Variants of a helical minibinder against a DUF7662 domain-containing protein

The target is a DUF7662 domain-containing protein from Caulobacterales, and the site studied here poses a mixed chemical problem. A small greasy patch, built from valine, alanine and methionine side chains, lies among charged residues of both signs. A binder has to bury nonpolar surface on the patch while giving each nearby charge a suitable partner, and some of those charges sit close to others of opposite sign. Every structure and every verdict below was computed from a modelled interface, not measured, so whether any of these designs truly binds is unknown.

Target sequence: MSKYDPLSGHLRRQRQDELELTFVEIERILGAMLPKSAALPQWWSNVTDPKTTHVQRKAWRDAGYDAFLLTGKDRVRFRRTVSSRPLSLKL

Starting binder, a minibinder of 86 residues: DDDYYDEETGFTDEEVRALERIMTPKQRRKFRKFRRVYRRNPRLRRWVRRNFPADSRRETFYRGFRSYFYGGEDGHREEFERFFNQ

Backbone model:
């Protein structure tokens, strides 16, 4: 149970392959301010490392999205990952 | 008519209340202090626009607040102390 679970729930309900949320919108979804490090692009990294698990990454990764901080706009773009799309990989 | 739009911050009163509702008491105290000084101090507004550029007044204001609250670890701590006497 993570404080970021509301973001995961919000993203799971989306039907779009791509959407943007501002920091204020994300904070309203979470019911709390984002931490200091959320202003850094690496906080929104999509790398999953079994040795270092960042609970915020699991929120969008488990919902099937990659996150990308839009520098200077106080916004985050969420794009559905290739592996979570019903796309034929080869045939 | 129902929401006053604050041209300096880009937030309505309803939007400010919604943000404050999700804040801890410490966050809310700092937010209210930052917003109060920001609205009344053109030097602070210009400084924030220069150091935290964004596409909208709302984003600029909120980026400035987050930097103020988190101590300006991007090298702005002394500047904020000068504006806020902290």
């Amino acid at each position: 149970m993570s404080k970021y679970d509301p973001l995961s729930g919000h993203l799971r309900r989306q039907r779009q392959d791509e959407l943007e949320l501002t920091f204020v919108e994300i904070e309203r979804i979470l019911g709390a301010m984002l931490p200091k490090s959320a202003a850094l692009p690496q906080w929104w990294s999509n790398v999953t490392d079994p040795k270092t698990t960042h609970v915020q990454r699991k929120a969008w990764r488990d919902a099937g999205y990659d996150a990308f901080l839009l520098t200077g706009k106080d916004r985050v773009r969420f794009r559905r990952t290739v592996s979570s799309r019903p796309l034929s990989l080869k045939l | 008519d129902d929401d006053y739009y604050d041209e300096e911050t880009g937030f309505t009163d309803e939007e400010v209340r919604a943000l404050e509702r999700i804040m801890t008491p410490k966050q809310r105290r700092k937010f209210r202090k930052f917003r109060r000084v920001y609205r009344r101090n053109p030097r602070l507004r210009r400084w924030v626009r220069r150091n935290f550029p964004a596409d909208s007044r709302r984003e600029t204001f909120y980026r400035g607040f987050r930097s103020y609250f988190y101590g300006g670890e991007d090298g702005h701590r002394e500047e904020f102390e000068r504006f806020f006497n902290q």

In the starting model, the binder's fourth helix did much of the work. Its Y62 packed on target V24 and E27 and hydrogen-bonded to E27. F65 sat against target M33, and R66 packed on F23, formed a salt bridge with E27 and hydrogen-bonded to the backbone of L34 and P35. Y70 covered M33, P35 and K36. From elsewhere in the binder, F11 and L19 packed on V24, I22 on E27, G31 and A32, and M23 and Q27 on M33. Around the edge, binder D55 paired with target K73, and binder E73 with target K36.

The first variant carried F65S, in the fourth helix. It was predicted to impair binding severely. F65 had packed on target M33, and with serine the model no longer settled on a trustworthy placement of the binder. A likely reason is that serine is too small and too polar to replace an aromatic ring against methionine. F65 stayed.

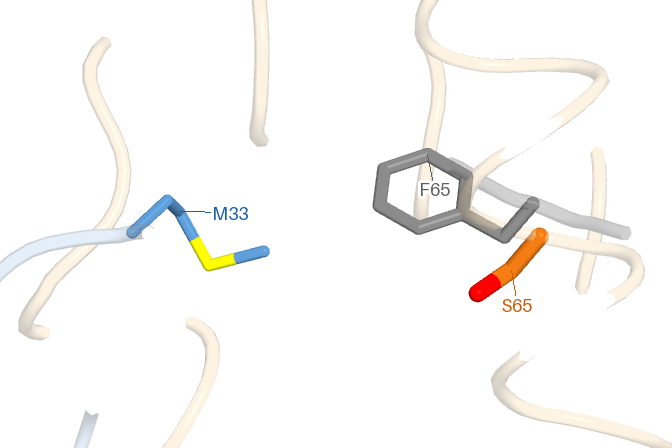
Close-up of F65S, with the old side chain in gray, the new one in orange and target residue M33 in blue. In every panel, a dashed line is a polar contact in that particular model; a bond that most other predictions lack is treated as absent in the text.

The second variant joined Y62K/R66M, also in the fourth helix. It scored far below the best design so far, and no reliable pose came out. Y62 had supplied packing on V24 and E27 plus a hydrogen bond to E27, while R66 had supplied the salt bridge to the same glutamate and hydrogen bonds to the backbone of L34 and P35. Methionine can form neither a salt bridge nor a side-chain hydrogen bond of that kind, which may have contributed, but the pair cannot be separated. Both original residues were kept.

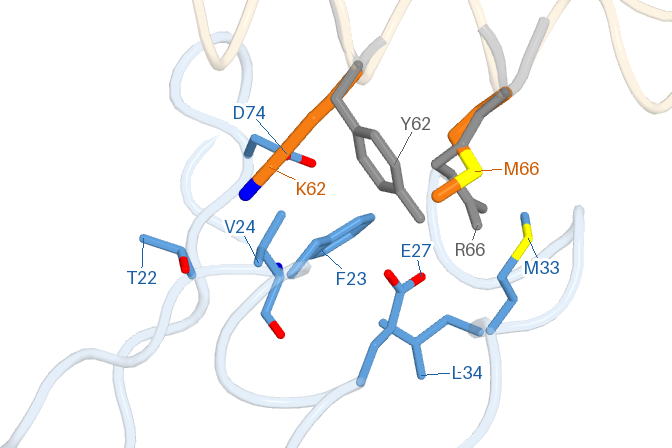
Close-up of Y62K/R66M laid onto the earlier design's pose, with target residues T22, F23, V24, E27, M33, L34 and D74.

Next came E73R, in a loop after the fourth helix. This mutation was predicted to improve binding, and it was carried forward. The contacts do not explain why: E73 had packed on target K36 and formed a salt bridge with it, whereas R73 placed a second positive charge near that lysine. On charge alone one would have expected the opposite, so the gain is best left as an unexplained prediction.

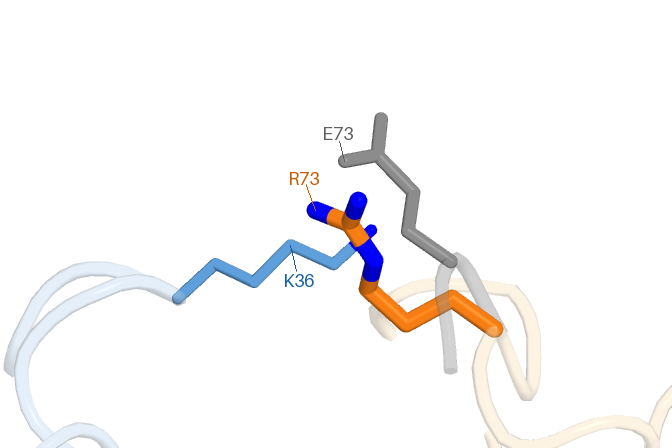
Close-up of E73R beside target residue K36.

The variant R63Y/F65L was built on the design with R73. Its predicted effect was strongly negative, and the binder's position could not be modelled with confidence. In the best design so far, R63 packed on target G72, K73 and D74, hydrogen-bonded to the backbone of G72 and formed a salt bridge with D74; F65 packed on M33. Tyrosine carries no positive charge to offer D74, which is one plausible cost. Whether leucine at 65 also did harm cannot be told from this pair, and neither mutation was kept.

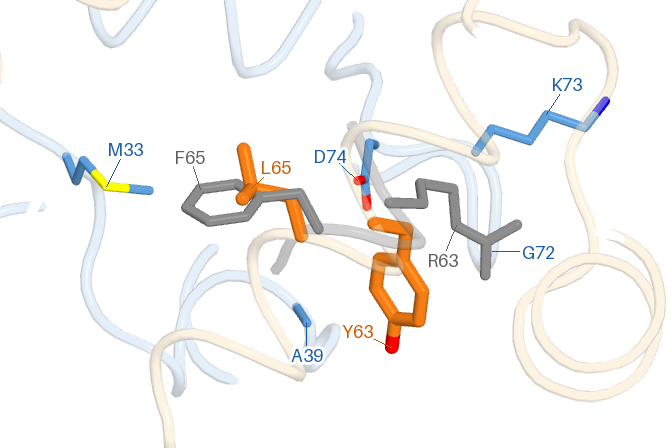
Close-up of R63Y/F65L, with target residues M33, A39, G72, K73 and D74.

F84M changed a residue in the binder's last helix. The score was essentially unchanged, and the best design so far kept F84. Neither phenylalanine nor methionine made a lasting contact with the target, which fits a position that has little direct say in the interface.

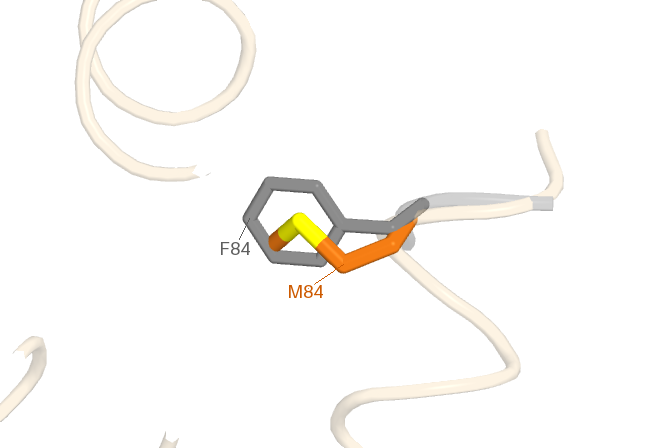
Close-up of F84M, where no target residue is close enough to be drawn.

The variant Y62F/R63L altered two neighbors in the fourth helix. It was predicted to bind much more weakly than the best design so far, with no dependable pose. Phenylalanine keeps the ring of Y62 but loses the hydroxyl, and so the means to hydrogen-bond to target E27. Leucine loses the charge that R63 had used to pair with D74. Either loss could matter, and this variant does not say which weighed more. Y62 and R63 were retained.

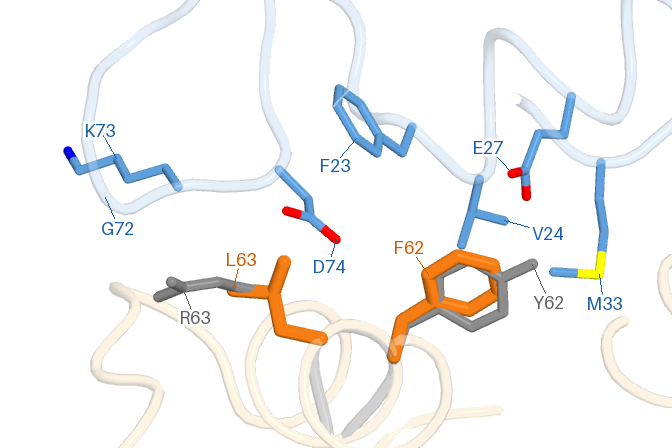
Close-up of Y62F/R63L laid onto the earlier design's pose, with target residues F23, V24, E27, M33, G72, K73 and D74.

D13N/A54E combined a change in the first helix with one in the loop before the fourth. Together they scored above the best design so far, and both were carried forward. Residue 13 made no lasting target contact before or after. At 54, alanine had made none, while the new glutamate packed on K73 and hydrogen-bonded to the backbone of D74. Those contacts probably helped, although E54 also sat near the negative charge of D74, and R63 gave up its packing on G72. The two mutations were not tested apart, so the credit remains shared.

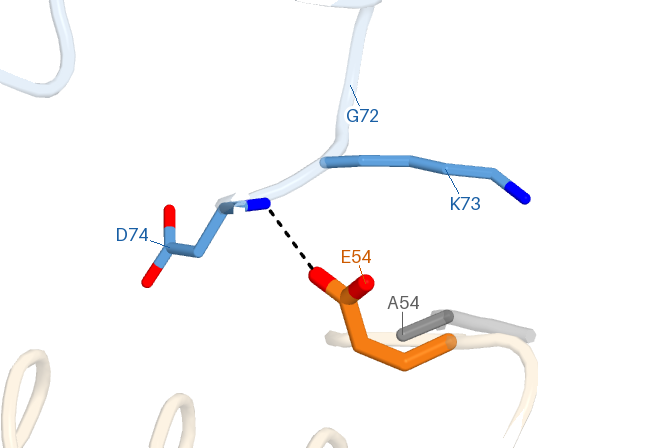
Close-up of A54E, with target residues G72, K73 and D74.

Y62F was then made alone on this improved design. Binding was predicted to be greatly impaired, and the model lost its confident pose. Because only the hydroxyl was removed, the result suggests that the ring is not enough at this position and that the polar contact with target E27 matters. Y62 remained in place.

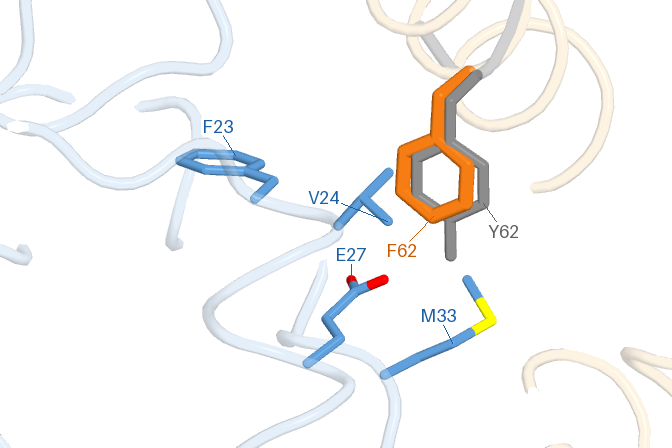
Close-up of Y62F laid onto the earlier design's pose, with target residues F23, V24, E27 and M33.

A18V enlarged a small side chain in the first helix. The predicted effect was close to nil, so A18 was kept. Alanine had only grazed target R28, and valine packed on it more fully. The extra nonpolar contact apparently bought little, perhaps because it was made against a charged residue.

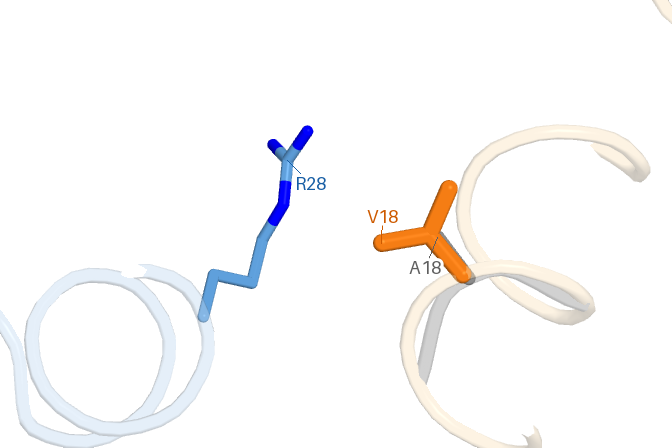
Close-up of A18V beside target residue R28.

I22R/Y70D put charge at two contact positions, one in the first helix and one in the fourth. The variant scored far below the best design so far, without a credible pose. I22 had packed on target E27, G31 and A32; Y70 had packed on M33, P35 and K36 and hydrogen-bonded to the backbone of L34. Charged side chains are poorly suited to replacing nonpolar packing, which may account for the drop, but the two effects cannot be divided. I22 and Y70 were kept.

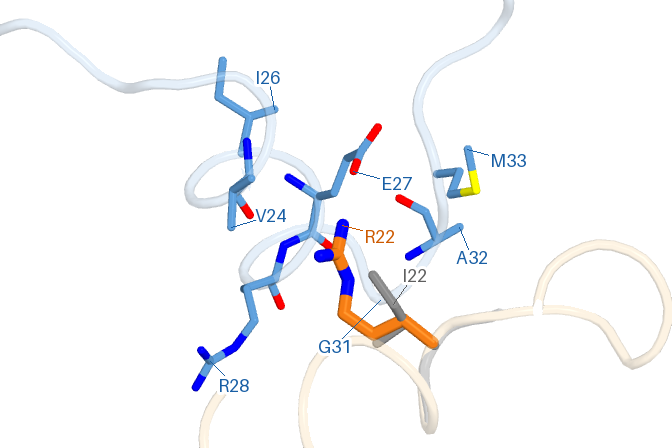
Close-up of I22R laid onto the earlier design's pose, with target residues V24, I26, E27, R28, G31, A32 and M33.

Y62R/R66L moved the positive charge from one fourth-helix position to the other. It was predicted to impair binding severely, and no pose could be relied on. Y62 had both packed on and hydrogen-bonded to target E27, while R66 had salt bridges with E27 and D74 and hydrogen bonds to the backbone of L34 and P35. Leucine can make none of those polar contacts, and an arginine at 62 evidently did not make up for the exchange. The original pair stayed.

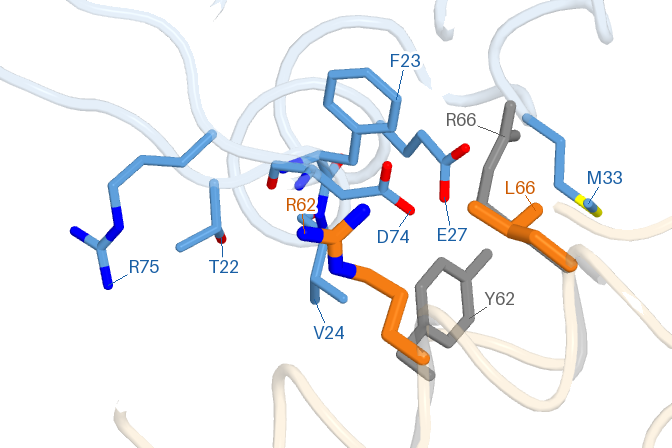
Close-up of Y62R/R66L laid onto the earlier design's pose, with target residues T22, F23, V24, E27, M33, D74 and R75.

I22A/P53T/E59Y touched the first helix, the loop before the fourth helix and the fourth helix itself. The predicted effect was strongly negative, though here the contacts could still be compared. A22 reached only target G31, losing E27 and A32. T53, like P53, merely grazed G72. Y59 still packed on T22 but no longer had the salt bridge that E59 made with R75, and R63 lost its salt bridge with D74. Smaller size at 22 and missing charge at 59 are both reasonable suspects. None of the three mutations was adopted.

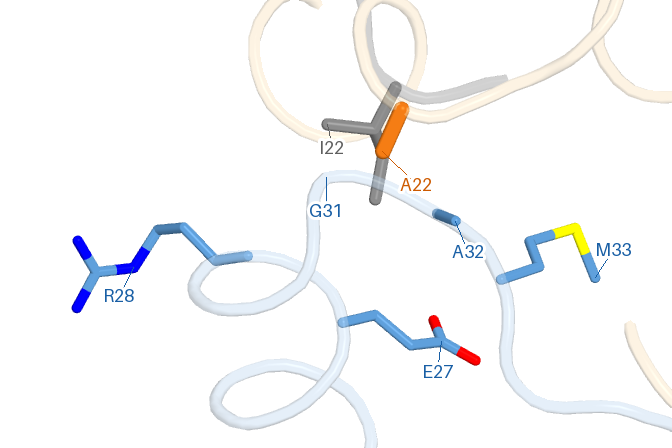
Close-up of I22A, with target residues E27, R28, G31, A32 and M33.

E59T tested the fourth-helix glutamate by itself. It scored below the best design so far, a plain loss rather than a collapse. E59 had packed on target T22 and paired with R75; T59 made only a slight contact with K73, and E54 lost its hydrogen bond to the backbone of D74. Threonine has no charge with which to answer R75, which is the simplest reading. E59 was kept.

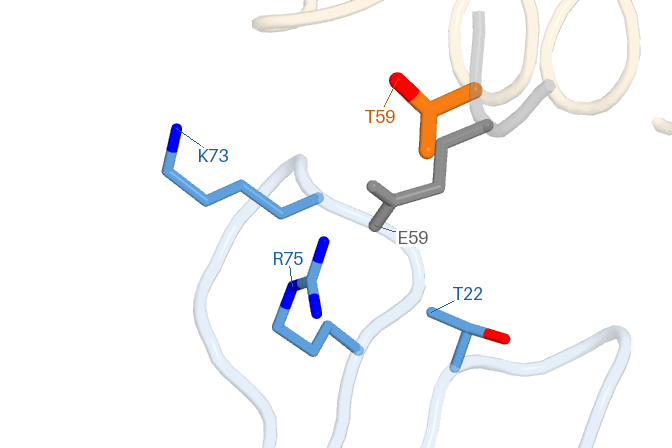
Close-up of E59T, with target residues T22, K73 and R75.

P53S/Y62V returned to the loop and the fourth helix. This variant was predicted to bind far more weakly, and the model put the binder in a different pose. S53 had no lasting contact, where P53 had lightly touched G72. V62 now packed on target L87 and L89 instead of V24 and E27. Valine cannot form the hydrogen bond that Y62 made with E27, which may have helped loosen the original arrangement, but P53S was present too. Both mutations were dropped.

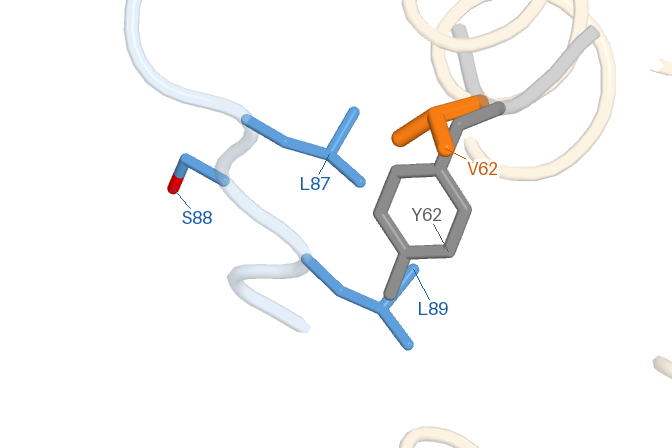
Close-up of Y62V, with the old binder laid onto the new pose and target residues L87, S88 and L89.

E59P placed a proline in the fourth helix. It was predicted to impair binding, again by a plain margin. Residue 59 lost all lasting contact with the target, including the salt bridge with R75, while E54 lost its backbone hydrogen bond at D74 and R66 its salt bridge with D74. Proline has no charge for R75 and tends to disturb helices, so either property could be to blame. E59 stayed.

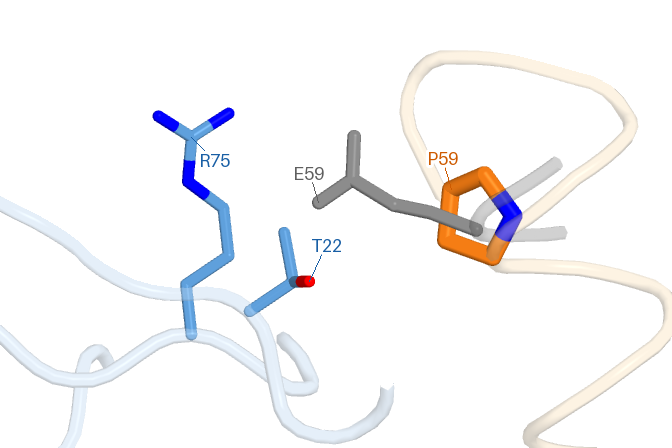
Close-up of E59P, with target residues T22 and R75.

E54P/E59K/R66Q changed three polar contact positions together. It scored far below the best design so far and gave no trustworthy pose. E54 had packed on K73 and hydrogen-bonded to the backbone of D74, E59 had paired with R75, and R66 had paired with E27 and D74. Lysine at 59 would bring a positive charge to a position that had served target R75, and glutamine at 66 is uncharged. Both are plausible costs, but the blame cannot be assigned. All three original residues were retained.

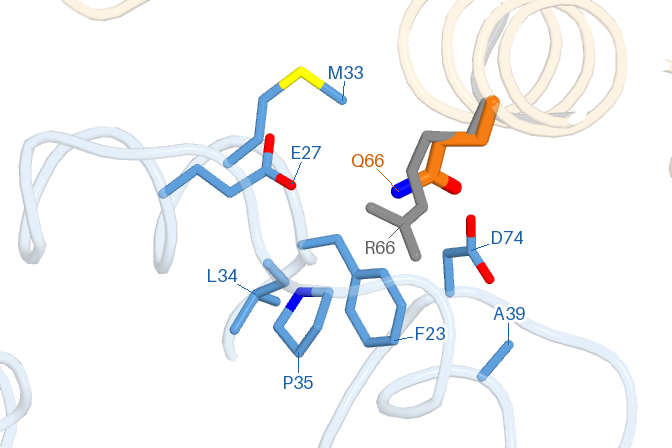
Close-up of R66Q laid onto the earlier design's pose, with target residues F23, E27, M33, L34, P35, A39 and D74.

E54Q/R63K/F84M combined two interface changes with one in the last helix. It was predicted to improve binding, and all three mutations were carried forward. Q54 hydrogen-bonded to the backbone of target G72 and D74, without the negative charge that E54 had held near D74. K63 kept the packing and salt bridge with D74 but not the hydrogen bond to the backbone of G72. M84, like F84, made no lasting contact. Relief of the charge clash at 54 is a sensible explanation, though no variant tested it alone.

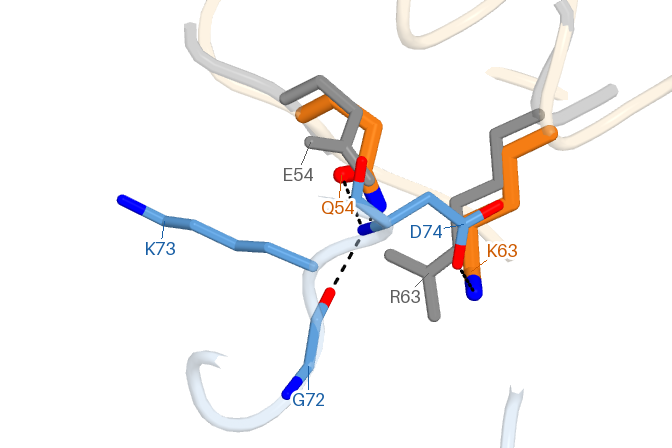
Close-up of E54Q/R63K, with target residues G72, K73 and D74.

That last variant was the best overall, predicted to bind much better than the starting design. It carries D13N, A54Q, R63K, E73R and F84M relative to the start.

Final binder: DDDYYDEETGFTNEEVRALERIMTPKQRRKFRKFRRVYRRNPRLRRWVRRNFPQDSRRETFYKGFRSYFYGGRDGHREEFERFMNQ

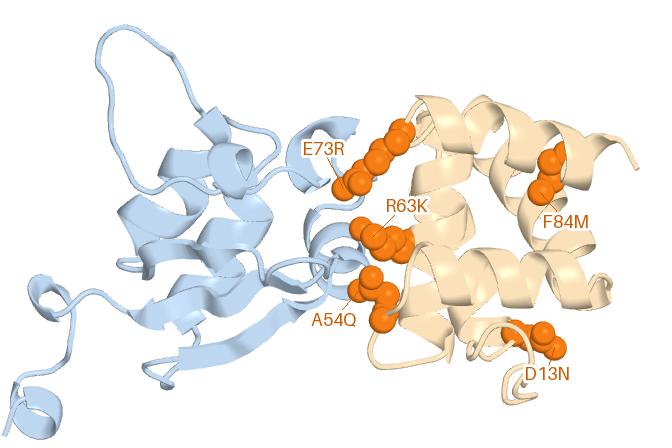
The whole final complex, with the target in pale blue, the binder in pale orange and the side chains that differ from the start as orange spheres.

Taken together, the predictions favor a binder that pairs nonpolar packing with well-matched polar contacts. Position 62 wants a tyrosine: phenylalanine alone was strongly disfavored, and variants with lysine, arginine or valine there also fell, though always with a second mutation. Position 65 wants a large nonpolar side chain against target M33, preferably phenylalanine; serine alone was costly, while leucine was tried only beside R63Y. Position 59 favors a glutamate to pair with R75, since threonine and proline each lowered the score by themselves.

Other lessons are less certain. Arginine at 66 matches E27 and the nearby backbone, and every variant that replaced it did badly, but never alone. The same caution applies to isoleucine at 22 and tyrosine at 70, where the safer choice is to keep the packing and avoid charge. At 63, a positive side chain suits D74, and lysine was accepted in a winning combination. At 54, a neutral side chain that can hydrogen-bond to the backbone of G72 and D74 looks preferable to an acid. Arginine at 73 was favored despite its closeness to K36, a reminder that simple charge matching does not explain everything. Positions 18 and 84 offered little when changed alone, so effort is better spent on the fourth helix and the loop before it.